Sequence edits in a minibinder against the putative F-box protein PP2-B12

The target was putative F-box protein PP2-B12 isoform X2, from Cyperoideae.

Target sequence: MSHQGHVDNHSHWRADFDHEKWVKSSDGTIHISAKAMNIIWGNDPRFWQWVDLPESESCFKVGAELVQVSWIEVRGLLDLANFKLSQPTWYEIIYLIKFKADSFGWGQAPISFETGTSNTAKQRKSISLQPYREEYDKWHELSGGCVEIKPFMAGYLEFGMLEVDTQWWKGGMVFEGVKIRPVSRN

Starting binder sequence: MYTLEQQIEALESYAANPESVVPRERIIFRAKLLLAILIDEPEMFGINDEEYERYRQQLVELIESLE

Predicted complex (target, then binder):
Amino acid sequence: MSHQGHVDNHSHWRADFDHEKWVKSSDGTIHISAKAMNIIWGNDPRFWQWVDLPESESCFKVGAELVQVSWIEVRGLLDLANFKLSQPTWYEIIYLIKFKADSFGWGQAPISFETGTSNTAKQRKSISLQPYREEYDKWHELSGGCVEIKPFMAGYLEFGMLEVDTQWWKGGMVFEGVKIRPVSRN
Amino acid sequence: MYTLEQQIEALESYAANPESVVPRERIIFRAKLLLAILIDEPEMFGINDEEYERYRQQLVELIESLE
Repeated sequence: MSHQGHVDNHSHWRADFDHEKWVKSSDGTIHISAKAMNIIWGNDPRFWQWVDLPESESCFKVGAELVQVSWIEVRGLLDLANFKLSQPTWYEIIYLIKFKADSFGWGQAPISFETGTSNTAKQRKSISLQPYREEYDKWHELSGGCVEIKPFMAGYLEFGMLEVDTQWWKGGMVFEGVKIRPVSRN
Repeated sequence: MYTLEQQIEALESYAANPESVVPRERIIFRAKLLLAILIDEPEMFGINDEEYERYRQQLVELIESLE
């Protein structure tokens, strides 16, 4: 499997190099475009399409539409040096998705979210997306989990949205990107 | 499992429903992409030769009926 950033898009994954794909807001939230993520089959327009996003709805002009696939593997990496923290801080990884009216296949195969760092085991959570599909044409913010980032931590924040356990075809989902938001946790 | 047959049936249902919120252009778009996958890489759907010809014909007829 080529999920470890061996796709050409992954090689352009640097905060300093790809500022148009990564924005940090005043509250410390980092916004990462789908363009900055490694999407398996993402360069094949039969399976994924790049679509325009209305300015009123999104931080980014372009998102990724999953037209149809049986294998969902969307992964992100962020160099921990980019956080520049003075104290340990918890972050929530939030995926931004919208379902089209003709979306399909979401009732049987839950999505897995993975979150971790180079220095920690990844945590995984699985949820069904069918309830969100029932509210089509609406943006949803889906929590993929939380992670603690400490000052001077080396390596990468690693996160992903996956369905690689079935051959179940699914589609009609638009993915804008993720928000990495500081949160109050113990 | 959501099959190629179910995808085609859904598109046909949208096309037959005058109250559908799915635009004609969207149905054509999806049908053409399904047809392209079917012709180039039929093994992705896990179907036999009889199923291949049936689904190919269904997709061609659907596209022609809408264009």

All structures and all effects on binding described here were predicted by computation rather than measured.

The first variant, A36S/F45N, was predicted to recognize the target far less well than the starting design, which remained the baseline. In the unedited binder, Ala36 in helix 2 only grazed target Arg46, while the loop residue Phe45 lay against target Trp169. The variant could not be placed reliably on the target. Replacing an aromatic ring with a small polar amide may have removed useful packing against the tryptophan, although the effects of the two edits could not be separated.

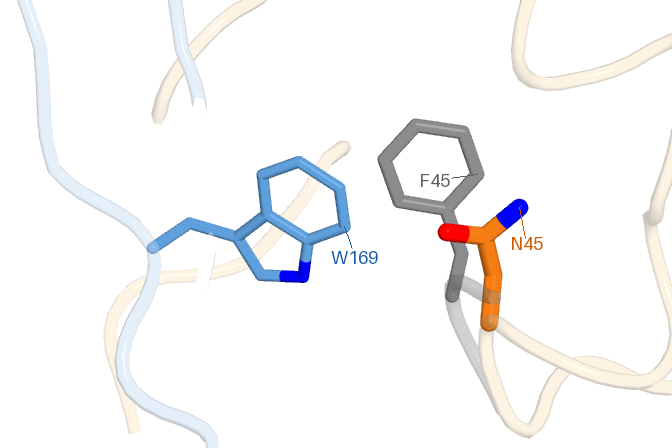
F45N near target Trp169, with the variant laid onto the earlier pose and the old side chain in gray, the new one in orange and the target residue in blue. Throughout, dashed lines are the polar contacts of just the one model drawn; only those that persist from model to model count as bonds in the text.

Against the target, D40E/M44L made for a better predicted binder, and this variant became the baseline. In binder helix 2, Glu40 kept the salt bridge that aspartate had formed with target Arg46. In the following loop, Met44 had rested on target Phe47 and Trp169, whereas Leu44 met target His3, Gln4 and Phe47. Elsewhere, binder Val22 gained contact with target Ala101, and binder Leu33 lost contact with target Arg46. The longer acid may have reached the arginine more comfortably, or the branched leucine may have fitted better beside the target's N-terminal segment.

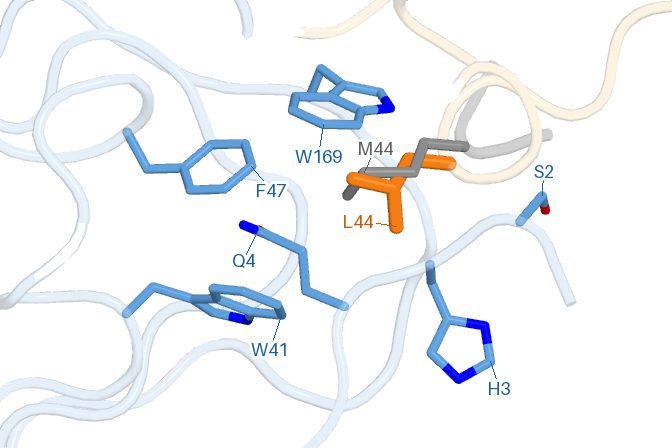
M44L among target Ser2, His3, Gln4, Trp41, Phe47 and Trp169.

The next variant, L33A/L44M, was a large regression from the baseline in predicted binding. Leu33 in binder helix 2 had packed against target Val67, but alanine only brushed target Arg46, Val67 and Gln68. The restored binder Met44 left target His3 and Gln4 and lay against Trp41, Phe47 and Trp169. Shortening residue 33 probably left the interface underfilled, though the reversal at position 44 may also have contributed.

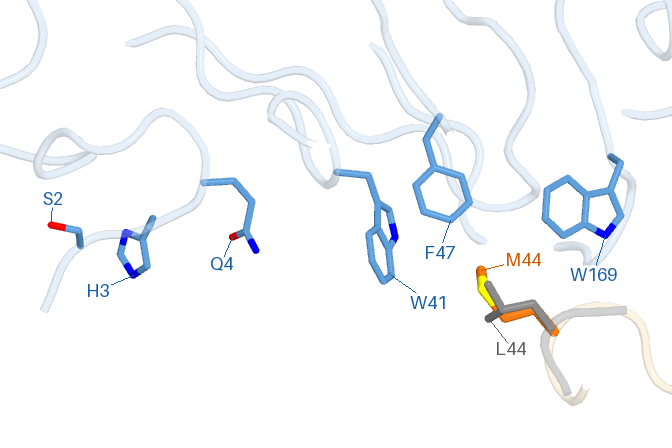
L44M among target Ser2, His3, Gln4, Trp41, Phe47 and Trp169.

Computationally, the binder carrying L44T/G46V bound very unfavorably compared with the baseline. Both edits lay in the loop after helix 2, where Leu44 had touched target His3, Gln4 and Phe47 and Gly46 had made no consistent contact. No dependable binding arrangement emerged. Threonine offers less nonpolar surface than leucine, and valine cannot readily adopt some backbone conformations open to glycine, so either lost packing or a distorted loop could have been responsible.

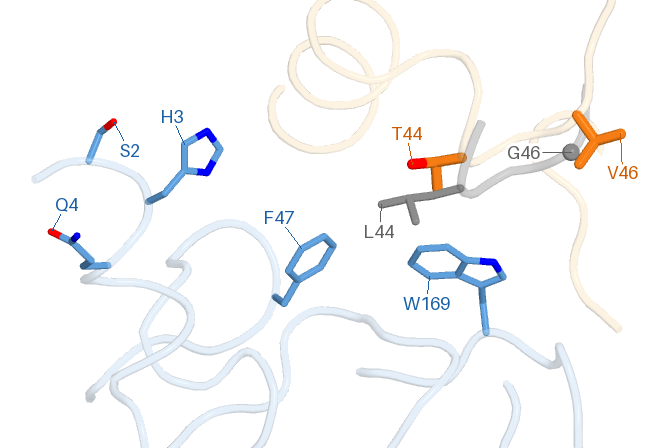
L44T/G46V with target Ser2, His3, Gln4, Phe47 and Trp169.

With Q7M introduced, the predicted affinity of the binder rose, and the edit was carried forward. Gln7 in helix 1 had contacted target Phe104, and Met7 reached both Phe104 and Trp169. Binder Tyr2 also gained a backbone-to-backbone hydrogen bond with target Trp169, while binder Leu34 lost contact with target Gln68. Methionine is about as long as glutamine but is nonpolar, and its flexible chain probably suited the space beside these aromatic rings.

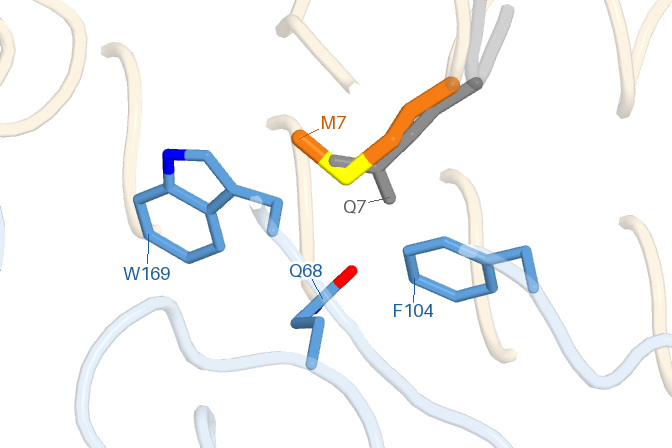
Q7M with target Gln68, Phe104 and Trp169.

The computed verdict on M7Y/R30M was greatly reduced binding. In the baseline, Arg30 of binder helix 2 formed a salt bridge with target Asp102, hydrogen bonded to that residue's backbone and leaned on target Phe104. Methionine could supply neither the charge nor the hydrogen bond donors, while tyrosine put a rigid ring where binder Met7 had fitted against target Phe104 and Trp169. The variant's position on the target was uncertain, and either edit could have caused the loss.

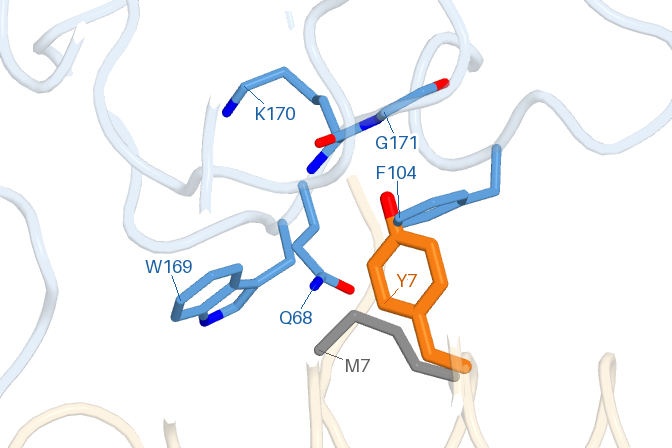
M7Y, with the variant laid onto the earlier pose, near target Gln68, Phe104, Trp169, Lys170 and Gly171.

When F45L was made, recognition of the target was predicted to deteriorate. Leu45 in the binder loop still touched target Trp169, as phenylalanine had, but its neighbor Leu44 lost contact with target Phe47. Binder Leu34 regained contact with target Gln68. This single edit suggested that nonpolar character was not enough at position 45, and that a broad aromatic ring better matched the tryptophan or better supported the loop.

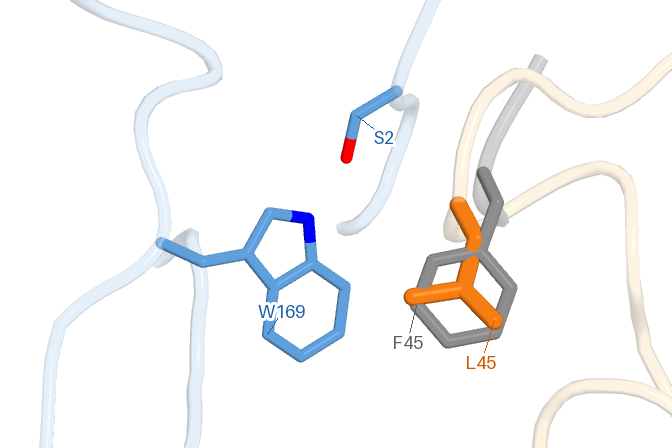
F45L with target Ser2 and Trp169.

Against the target, F29Q/E43L made for a far worse predicted binder. Phe29 in binder helix 2 had covered target Gln49 and Val67, and Gln29 exchanged that packing for a hydrogen bond to Gln49. In the binder loop, Glu43 had made glancing contact with target His3, whereas Leu43 found no regular partner. New contacts elsewhere, including binder Leu44 with target Trp169, did not compensate. The contacts alone did not explain the size of the loss or show which edit caused it.

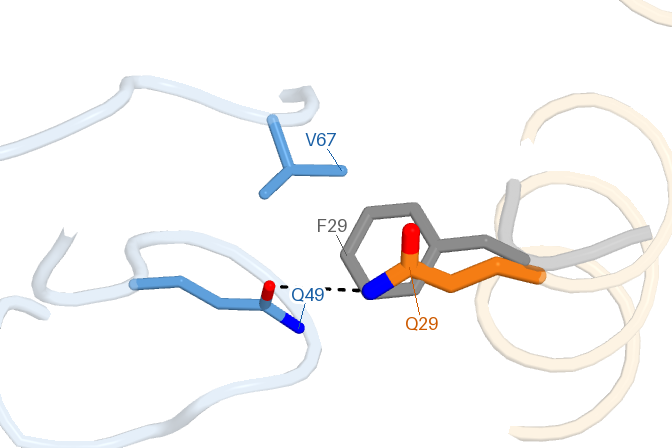
F29Q with target Gln49 and Val67.

M7V was a large regression from the baseline in modelled binding. Binder Val7 retained contact with target Phe104 but no longer reached Trp169. The backbone hydrogen bond between binder Tyr2 and target Trp169 disappeared, and binder Arg30 moved its hydrogen bond from the backbone of target Asp102 to that of Val67. The short, branched valine appeared unable to span the space that methionine had filled, with consequences across the interface.

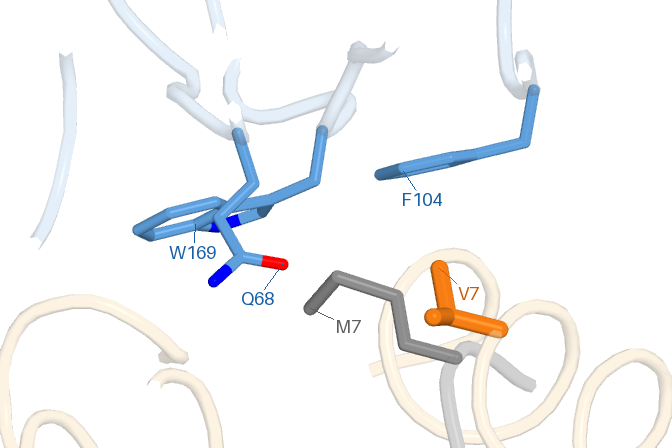
M7V with target Gln68, Phe104 and Trp169.

Computationally, the binder carrying I37V/E41D bound favorably compared with the baseline, and so replaced it. Val37 in binder helix 2 kept isoleucine's contacts with target Arg46 and Phe47 but gave up Gln68, and Asp41 in the loop preserved the salt bridge to Arg46. Binder Leu34 now met target Gln68, and binder Leu44 reached target Trp169. Each edit removed a carbon while preserving the side chain's chemistry, which may have let neighboring residues settle closer to the target. Neither edit was tested alone.

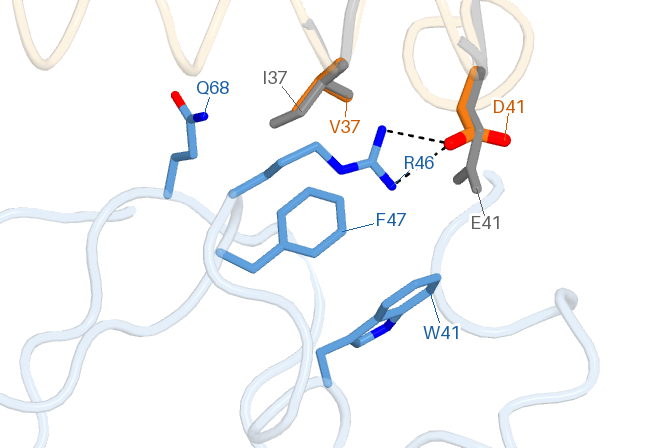
I37V/E41D with target Trp41, Arg46, Phe47 and Gln68.

With M7Y introduced on its own, predicted affinity fell steeply. Binder Tyr7 kept methionine's contacts with target Phe104 and Trp169 and added both packing and a hydrogen bond with target Gln68. Farther away, however, binder Ala36 lost contact with target Arg46, as did binder Leu44 with target Trp169. The local contacts did not account for the decline, but the bulky ring may have shifted how the binder sat. A side chain can gain interactions while the interface as a whole suffers.

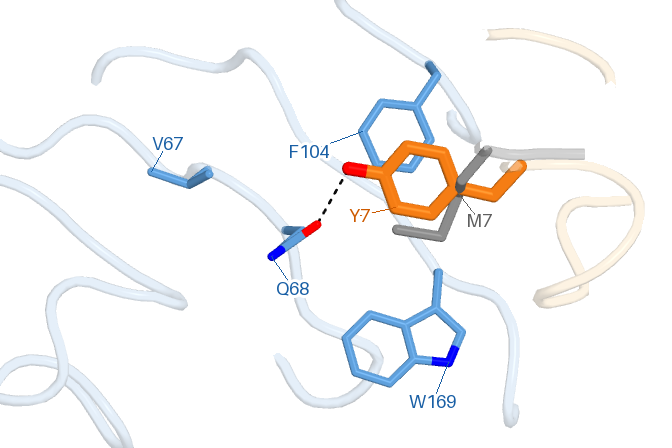
M7Y with target Val67, Gln68, Phe104 and Trp169.

The verdict on R26E was sharply reduced predicted binding. Arg26 in binder helix 2 had formed salt bridges with target Glu65 and Asp102, despite lying close to the positive charge of target Lys100. With glutamate there, the binder had no well-defined placement. Reversing the charge probably turned attraction to those acids into repulsion, outweighing any benefit from the nearby lysine.

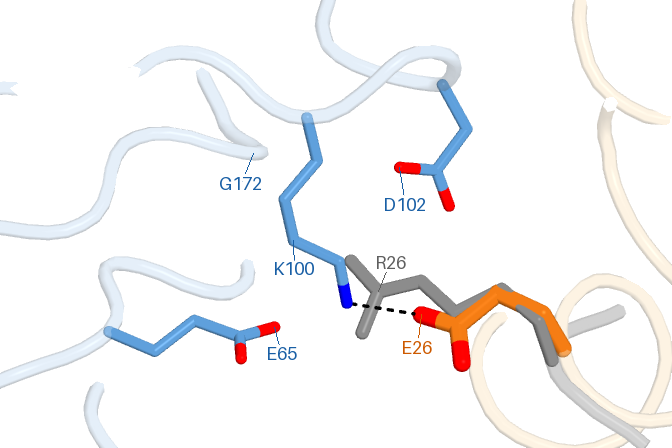
R26E with target Glu65, Lys100, Asp102 and Gly172.

When L33N was made, modelled recognition of the target deteriorated. Binder Leu33 had lain against target Arg46 and Val67. Asn33 lost this packing, although its backbone formed a hydrogen bond to target Gln68. Like the earlier variant containing alanine at this position, the result was consistent with a need for a substantial nonpolar side chain.

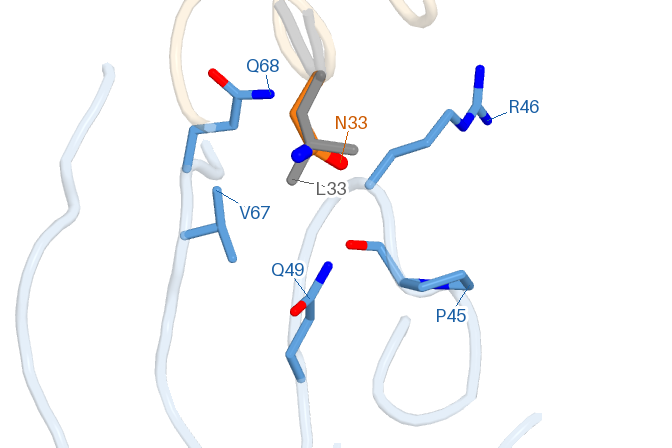
L33N with target Pro45, Arg46, Gln49, Val67 and Gln68.

Against the target, L33P/F45P made for a much poorer predicted binder. Binder Pro33 still contacted target Arg46 and Val67, but binder Pro45 scarcely reached target Trp169. That tryptophan also lost its hydrogen bond with binder Tyr2 and its packing with binder Leu44. Proline lacks the backbone amide hydrogen needed within a helix, so strain in helix 2 may have compounded the loss of the aromatic ring in the loop.

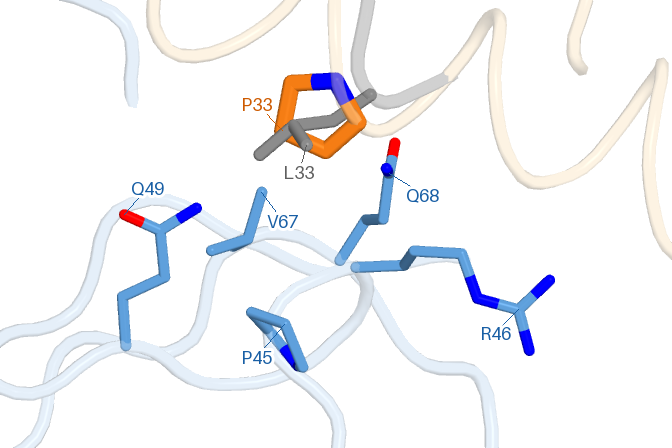
L33P with target Pro45, Arg46, Gln49, Val67 and Gln68.

M1D/F29T brought essentially no change from the baseline in predicted binding and was not retained. At the binder's N-terminus, Asp1 packed against target Gln108, which Met1 had only skimmed. Binder Thr29 lost phenylalanine's contacts with target Gln49 and Val67, while binder Arg30 added packing against target Asp102. Either the ring at position 29 was dispensable or the gains offset its loss, so the earlier F29Q/E43L result could not safely be attributed to removing that ring.

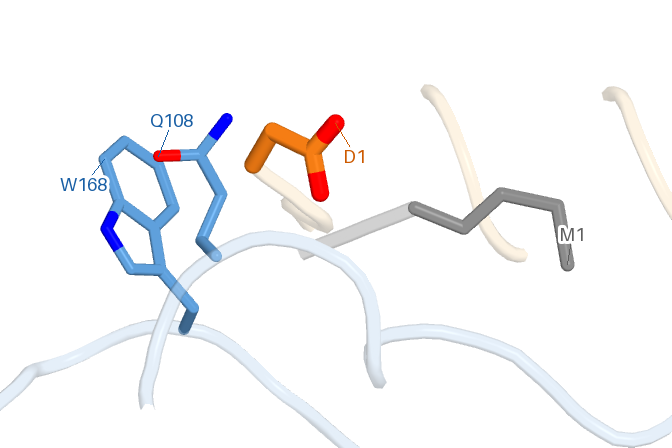
M1D, with the old binder laid onto the new pose, near target Gln108 and Trp168.

Computationally, the binder carrying Y2F bound comparably to the baseline, which was kept. In the binder's N-terminal loop, Phe2 preserved the backbone hydrogen bond with target Trp169 and added packing against target Phe104, Gly105 and Trp169. A backbone interaction does not require tyrosine's hydroxyl, which may explain the tolerance, but the extra packing brought no evident benefit.

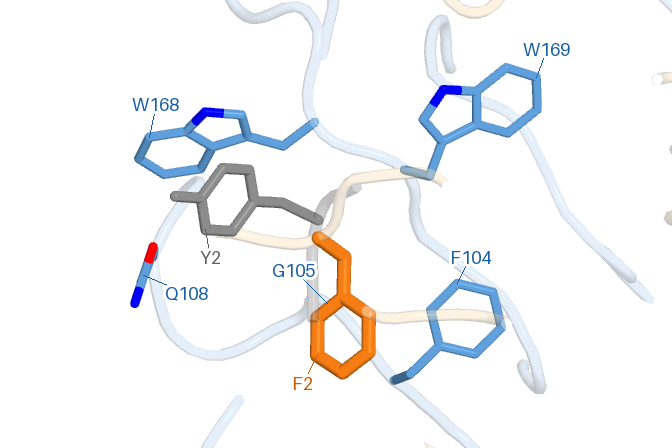
Y2F with target Phe104, Gly105, Gln108, Trp168 and Trp169.

The best design overall therefore carried Q7M/I37V/D40E/E41D/M44L. It was predicted to bind far better than the starting design, and its interface was modelled with confidence.

Final binder sequence: MYTLEQMIEALESYAANPESVVPRERIIFRAKLLLAVLIEDPELFGINDEEYERYRQQLVELIESLE

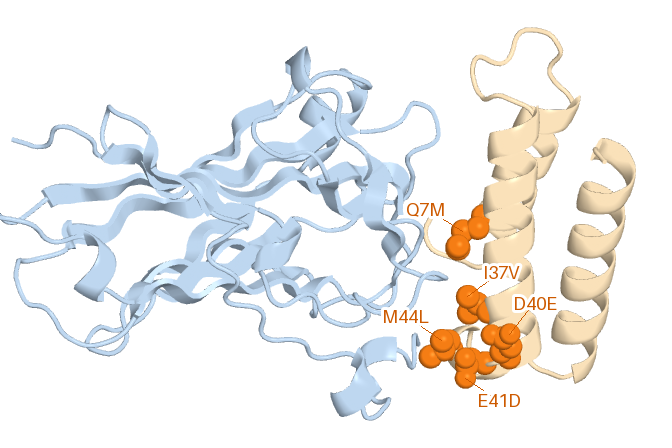
The whole final complex, with the target in pale blue, the binder in pale orange and the side chains that differ from the start as orange spheres.

Taken together, the predictions favored a binder that combined well-fitted nonpolar packing with complementary charge. Against target Phe104 and Trp169, binder position 7 did best with flexible methionine rather than polar glutamine, short valine or bulky tyrosine. Target Trp169 was also served by an aromatic ring at binder position 45 and by the backbone of position 2, where tyrosine and phenylalanine performed alike. Leucine was favored at binder position 33, against target Arg46 and Val67. Binder Val37 beside target Phe47, and binder Leu44 beside target His3, Gln4 and Trp169, extended this packing, though each arrived as part of a paired edit.

For charge, the favored design presented Arg26 to target Glu65 and Asp102, Arg30 to target Asp102, and the acids Glu40 and Asp41 to target Arg46. The predictions argued against an acid at binder position 26 and, less directly, against removing Arg30, placing small or polar residues at positions 33, 44 and 45, or introducing proline at 33 and 45. Throughout, they favored modest adjustments of side-chain shape and polarity that left the salt bridges intact.